Target, a bacterial DUF2914 domain-containing protein: MRTYWSASLLVGAAIVFVSATARAQDPTQAGTAKAAATVEVSVGTAVADHAITGAAESFPKGTAKLFCLSKVTDAADTEIEHVWYKGDAEQGRVKLKVGGSPWRTYSSKTLGTDASGDWRCDVVQDGKVLQSVKFKVE

Starting binder, a nanobody: QVQLQESGGGLVQAGGSLRLSCAASAALSSFFMVGWYRQAPGKERAAAAAAWIDGETYAADSVKGRFTISRDNAKNTVYLQMNSLKPEDTAVYYCAAHDLPDPGKEYWGQGTQVTVSS

Predicted complex (target, then binder):
């Protein structure tokens, strides 16, 4: 509740010295803490002059190709992955460089004739899913 | 197979301006992103400016307000207008493009030296 404006937590040293549990009241400080990456991600049928077009949560059977577009903030000079899933099965994995903040990346997935089902595109960094977008092909 | 050729680098005094050009051997509409990267002495190469196919642009904080990326689709050319140049802008500047059909495929120019004297 009151940790909402813990600006004093930025350096994490002298915040809590009332150690009822002498070792457990340490101020929380990550040794390599930094701002978490923020991701916006969507899936659609094309990438055009205004980002992704034909964005939807459902696409008709027979759709030939889909695009996963992400806008990544606070992850400059790092790498992310787009991981495509059909159900629980990984269908493709694409490494994408992030050169600045904000930074746009995308990948595509060519669909076969029997691609009906539940899908998602995960944006992954260092093994952690930062954001995901789910859709159906029907 | 796509070729990128930079030009317009050189020596300029601090406070001056320079425009870099990058001629592409393919239509600019075939790229998801075009950009200018720079590598200063002793530094890693980093993005200075970029433009995406949707018209959005990026400029690094160190050049924001001073550098502007633009393109001329008829000439298949990308520009970097650099104003109010500082000695710390001294670097080799590289043009880069990311392929639209295959975003993992990158094309790079050979680089052009920009030197900003005090």
């Amino acid at each position: 509740m009151r940790t909402y404006w813990s600006a004093s937590l930025l350096v994490g040293a002298a915040i809590v010295f009332v150690s009822a549990t002498a070792r457990a009241q340490d101020p929380t400080q990550a040794g390599t803490a930094k701002a978490a990456a923020t991701v916006e991600v969507s899936v659609g049928t094309a990438v055009a002059d205004h980002a992704i077009t034909g964005a939807a949560e459902s696409f008709p059977k027979g759709t030939a190709k889909l695009f996963c577009l992400s806008k990544v903030t606070d992850a400059a000079d790092t790498e992310i992955e787009h991981v495509w899933y059909k159900g629980d099965a990984e269908q493709g994995r694409v490494k994408l460089k992030v050169g600045g903040s904000p930074w746009r990346t995308y990948s595509s997935k060519t669909l076969g004739t029997d691609a009906s089902g539940d899908w998602r595109c995960d944006v992954v960094q260092d093994g952690k899913v930062l954001q995901s977008v789910k859709f159906k092909v029907e | 197979q796509v070729q990128l050729q930079e030009s317009g680098g050189g020596l300029v005094q601090a406070g001056g301006s320079l425009r870099l050009s990058c001629a592409a051997s393919a239509a600019l509409s075939s790229f998801f992103m075009v950009g200018w990267y720079r590598q200063a002495p002793g530094k890693e190469r980093a993005a200075a400016a970029a433009a995406w196919i949707d018209g959005e642009t990026y400029a690094a904080d160190s050049v924001k307000g001073r550098f502007t990326i633009s393109r001329d689709n008829a000439k298949n050319t990308v520009y970097l207008q650099m104003n109010s140049l500082k000695p710390e802008d001294t670097a080799v500047y590289y043009c880069a493009a990311h392929d639209l059909p295959d975003p993992g495929k990158e094309y790079w120019g050979q680089g052009t030296q920009v030197t900003v004297s005090s």

The site combines strands, including target residues W103 to S108, with loops around target H50 and G100. At the start, binder F32 lies against target V47, L69 and R104 to Y106. Binder W52 packs on target W103 and R104 and hydrogen-bonds to the R104 backbone, while CDR3 meets target Y106. Numbering is sequential along each chain, not by an antibody scheme. All structures and binding changes here are computed, not measured in a laboratory.

## Variant 1: M33R and L100A

In this model, M33R with L100A appears to improve binding. In CDR1, R33 keeps methionine's packing on target W103 and adds a hydrogen bond to the target R104 backbone. In CDR3, A100 retains the backbone hydrogen bond to target Y106, which needs no large side chain. Neither mutation can be credited alone, and both enter the working design.

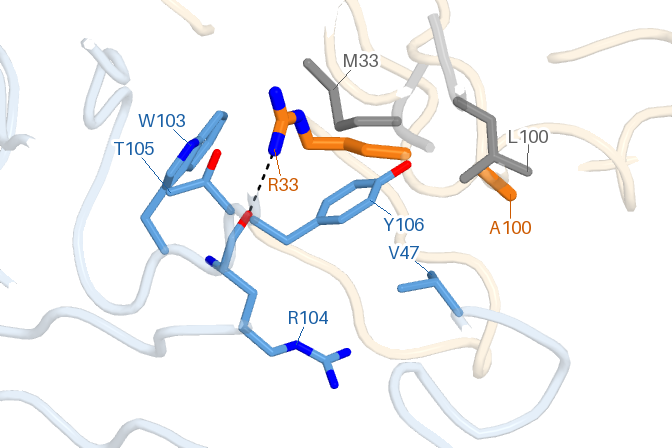
M33R and L100A near target W103, R104 and Y106, with old side chains gray, new ones orange and target residues blue. Throughout, dashed lines are the polar contacts of just the one model drawn; only those that persist from model to model count as bonds in the text.

## Variant 2: A50I and E56Y

If A50I and E56Y are applied, predicted binding drops sharply. In CDR2, A50 packs on target W103, and E56 forms salt bridges with target K71 and R104. The larger replacements may crowd this surface, but the variant has no reliable pose to show it. Both are discarded.

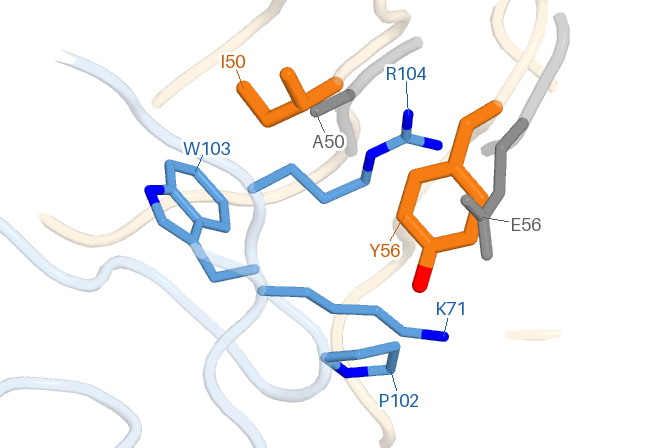
A50I and E56Y beside target K71, P102, W103 and R104.

## Variant 3: R33K and Y58L

With R33K and Y58L applied, binding is predicted to be greatly reduced. Lysine lacks arginine's flat guanidinium group, and leucine lacks the CDR2 ring that covers target G100, S101 and W103. Either loss could matter, but no dependable pose emerges, and neither mutation is kept.

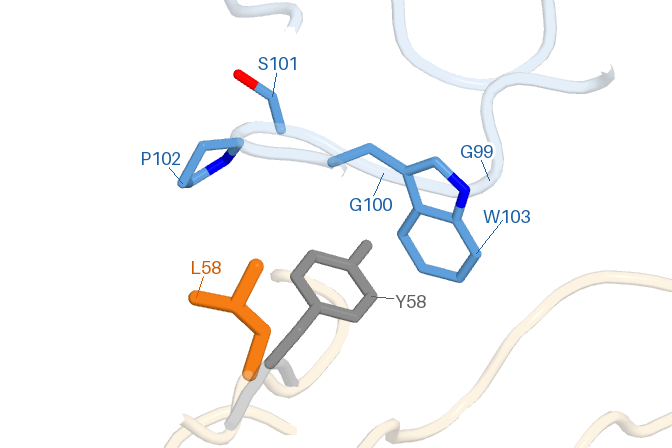
Y58L near target G100, S101 and W103, with the variant laid onto the earlier pose.

## Variant 4: P101T

Against the working design, P101T wins on predicted affinity. Binder P101 only grazes target K65, F67 and Y106. T101 makes a backbone hydrogen bond to Y106, as binder D102 now does, although binder E56 loses its salt bridge to K71. Replacing proline frees a backbone NH and relaxes the chain, which may help CDR3 settle against the strand. P101T is carried forward.

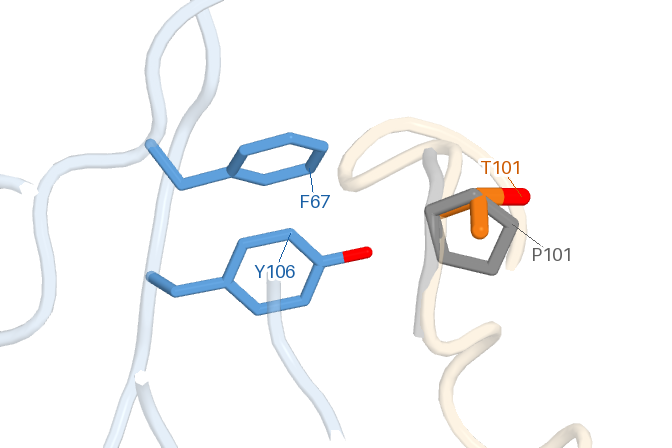
P101T near target F67 and Y106, with the old binder laid onto the new pose.

## Variant 5: E56M

Given E56M, the variant is expected to surpass the working design in binding. Glutamate pairs with target R104, whereas methionine packs across target K71, P102, W103 and R104. Binder I53 also gains contact with target A51, while binder R33 loses its hydrogen bond. Broad nonpolar contact seems worth more here than the salt bridge, and E56M is retained.

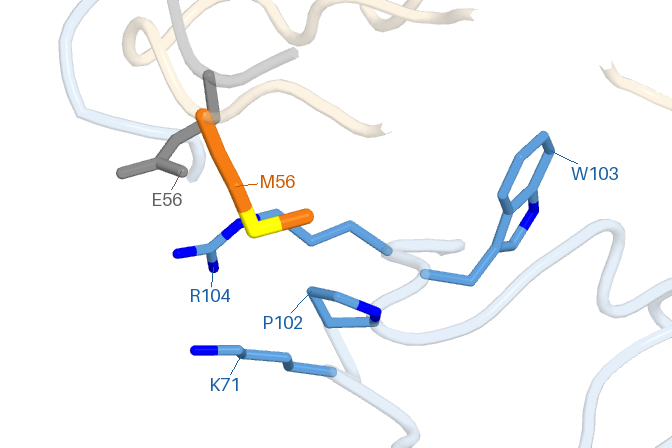
E56M among target K71, P102, W103 and R104.

## Variant 6: P103E

For P103E, the model expects binding to fall steeply. The CDR3 proline rests on target Y106, S107 and S108, but glutamate finds no lasting contact. Binder D102 shifts its backbone hydrogen bond from Y106 to S108, and binder R33 regains its bond to target R104. Proline probably supplies both packing and loop shape, so it stays.

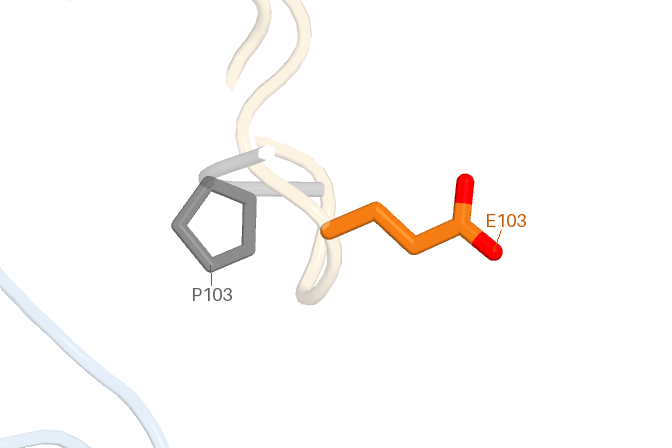
P103E, with the old binder laid onto the new pose and no target residue near enough to draw.

## Variant 7: M56E and K105Y

In this model, M56E with K105Y appears to weaken binding. E56 restores the salt bridge to target R104 but gives up packing on K71, P102 and W103. CDR3 position 105 has no steady contact with either side chain. The reversal of variant 5 is the likelier cause, and the pair is dropped.

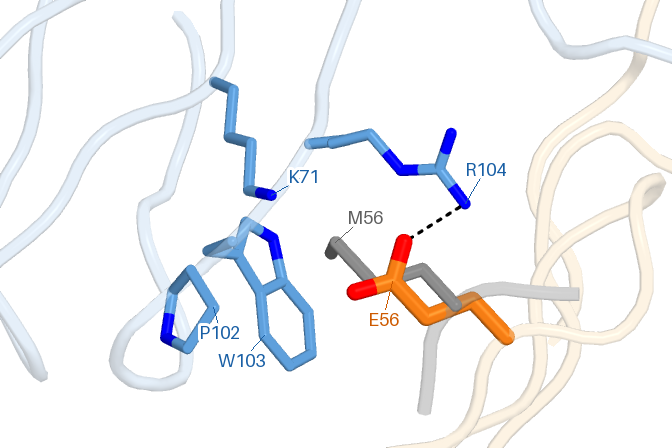
M56E beside target K71, P102, W103 and R104.

## Variant 8: D54G

If D54G is applied, computed binding goes far down. In CDR2, D54 packs on target H50 and A51 and forms a salt bridge with R104. Glycine can supply neither the packing nor the charge, which may explain why no convincing pose is found. D54 remains.

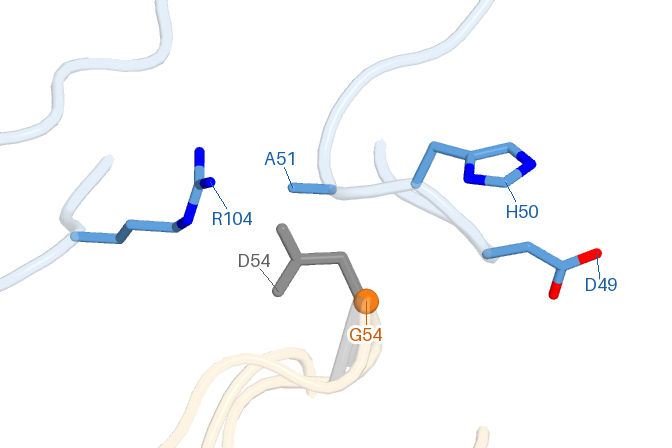
D54G near target H50, A51 and R104, with the variant laid onto the earlier pose.

## Variant 9: P103E and K105Y

With P103E and K105Y applied, modelled binding is much reduced. Neither new residue holds a target contact, and binder M56 slips off target K71 and W103. The result resembles P103E alone, suggesting that tyrosine offers no rescue. Both are set aside.

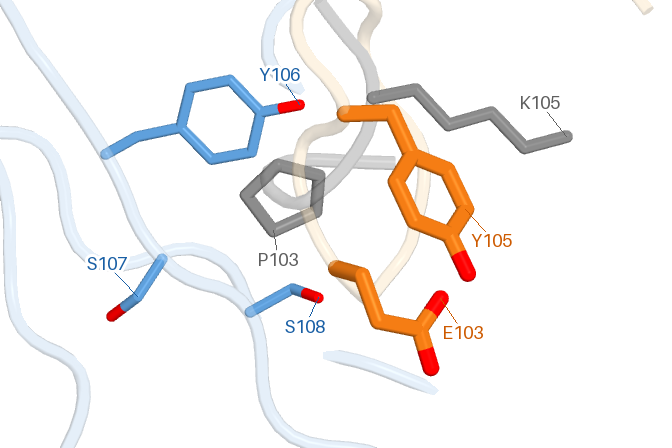
P103E and K105Y near target Y106, S107 and S108.

## Variant 10: R33N

Against the working design, R33N loses on predicted affinity. Arginine lies on target W103, while the shorter asparagine merely brushes R104. Binder H98 and A100 also lose their contacts with target Y106, hinting that R33 helps position CDR3. Arginine stays.

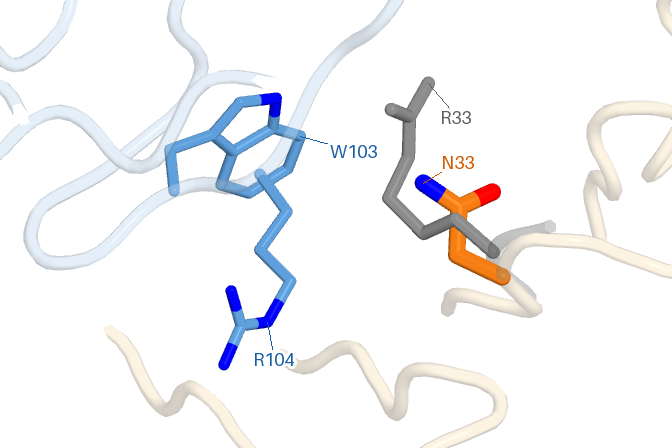
R33N beside target W103 and R104.

## Variant 11: I53V

Given I53V, binding is expected to fall short of the working design. In CDR2, I53 packs on target A48 and A51, whereas valine scarcely reaches H50. Isoleucine's extra carbon apparently spans the gap to these small loop residues, and I53 is kept.

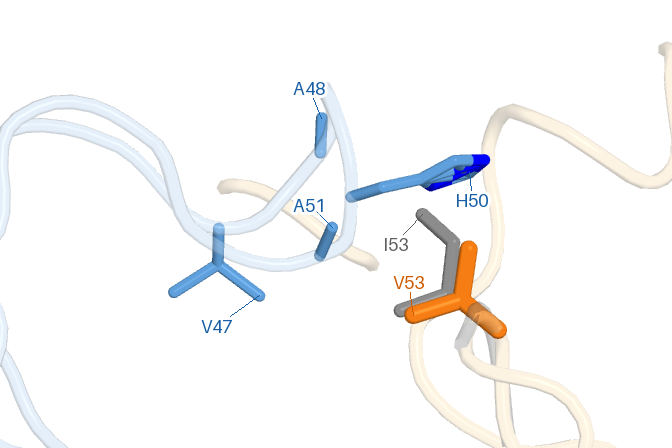
I53V near target A48, H50 and A51.

## Variant 12: M56E and H98F

For M56E with H98F, the model expects a large fall in binding. E56 touches only target R104, this time without a salt bridge. In CDR3, H98 packs on target Y106, but phenylalanine does not, despite its ring. Both losses may contribute, and neither mutation is adopted.

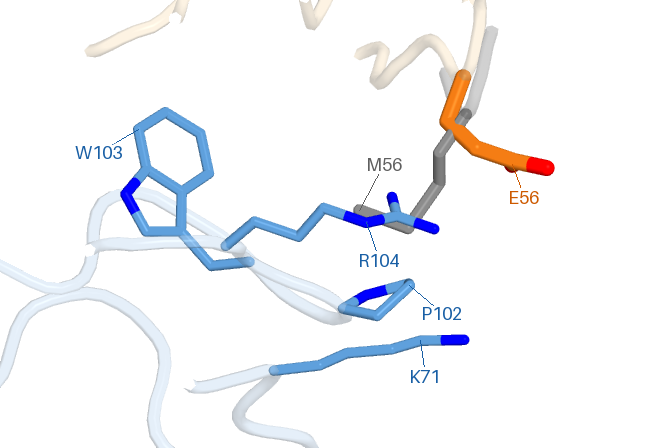
M56E near target K71, P102, W103 and R104.

## Variant 13: D102W

In this model, D102W appears to leave the binder worse at binding. This CDR3 position keeps its backbone hydrogen bond to target Y106, and the indole adds no packing. Elsewhere, binder I53 loses target A51 and binder D54 gains packing on target R104. These shifts do not clearly explain the decline. D102 stays.

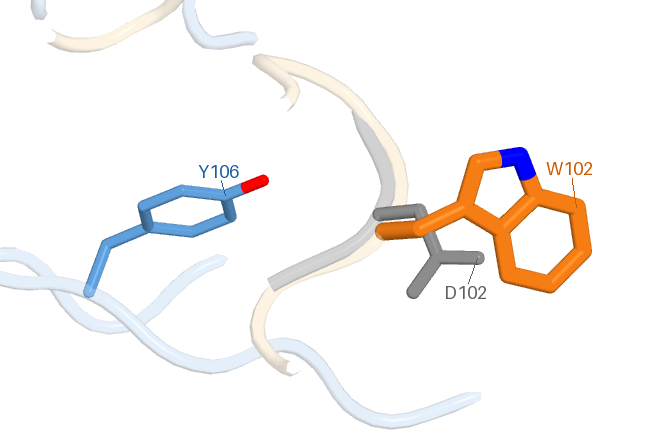
D102W beside target Y106.

## Variant 14: S30R and P103E

If S30R and P103E are applied, predicted binding goes down. CDR1 position 30 has no stable contact before or after, and E103 again forfeits proline's packing. Binder A100 and D102 lose their backbone bonds to target Y106, though binder H98 gains a hydrogen bond there. The decline is milder than with P103E alone, for unclear reasons. Both are discarded.

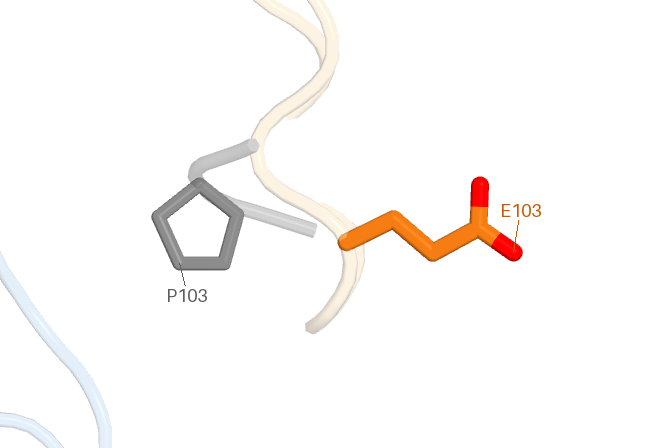
P103E, with the old binder laid onto the new pose and no target residue within drawing range.

## Variant 15: D54L

With D54L applied, binding is predicted to be severely reduced, and no trustworthy pose remains. Leucine offers bulk for target H50 and A51 but cannot pair with R104. Since glycine also fares badly, the carboxylate is probably what matters. D54 is retained.

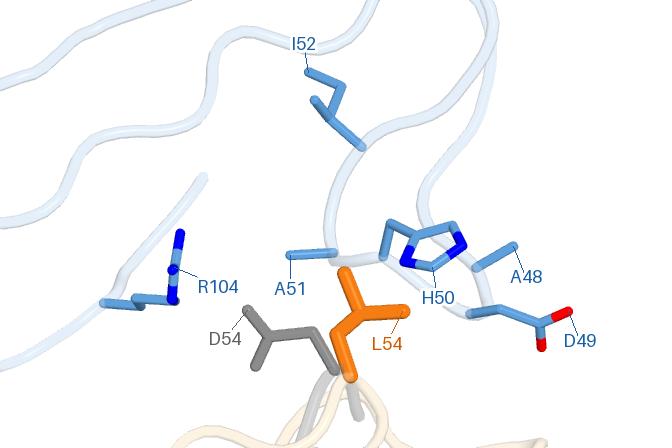
D54L near target H50, A51 and R104, with the variant laid onto the earlier pose.

## Variant 16: R33I

Against the working design, R33I loses heavily on predicted affinity. Isoleucine still packs on target W103, but binder M56 loses target K71, and binder T101 and D102 lose their backbone bonds to target Y106. As with asparagine, a shorter side chain seems to unsettle CDR3, so touching W103 is evidently not enough. R33I is discarded.

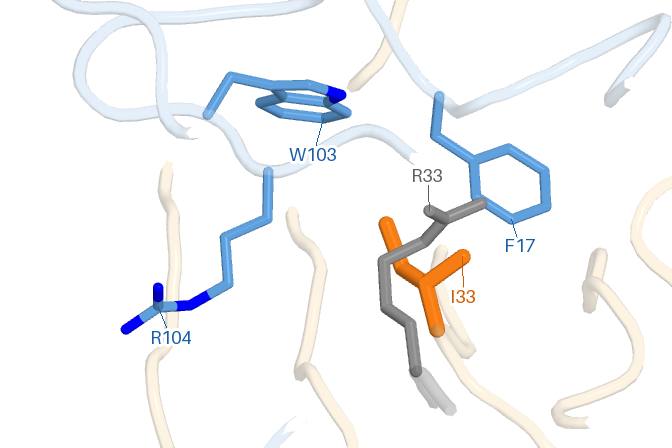
R33I near target F17, W103 and R104.

## The final design

The best design is variant 5, carrying M33R, E56M, L100A and P101T. It is predicted to bind far better than the starting nanobody, with a confidently modelled interface.

Final sequence: QVQLQESGGGLVQAGGSLRLSCAASAALSSFFRVGWYRQAPGKERAAAAAAWIDGMTYAADSVKGRFTISRDNAKNTVYLQMNSLKPEDTAVYYCAAHDATDPGKEYWGQGTQVTVSS

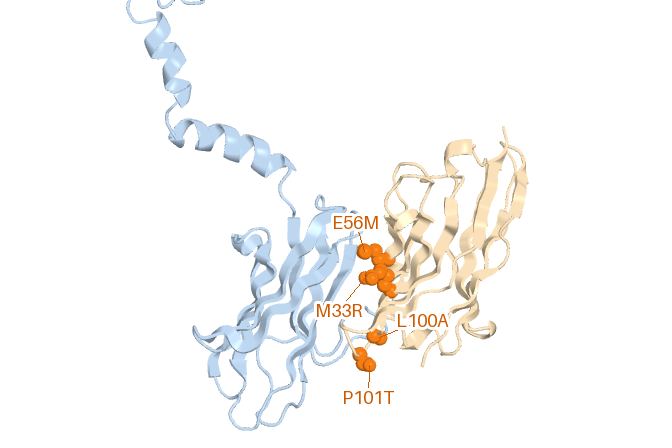
The final complex, with the target pale blue, the binder pale orange and side chains that differ from the start as orange spheres.

The predictions favor a binder that surrounds target W103, R104 and Y106. Binder R33, A47, A50, W52, M56 and Y58 enclose W103, with long arginine preferred at 33 and flexible, nonpolar methionine at 56. Binder F32 and W52 provide aromatic packing, although neither is varied here. Target R104 calls for an acidic partner at binder position 54, and the neighboring target loop suits isoleucine at 53.

Along target Y106, the predictions favor backbone hydrogen bonds from binder residues 99 to 102, with threonine rather than proline at 101, flanked by packing from H98 and P103. They disfavor shorter residues at 33 or 53, glycine or leucine at 54, glutamate at 56 or 103, and tryptophan at 102. Changes at 50, 58 and 98 lose only in combination, so their individual costs remain uncertain.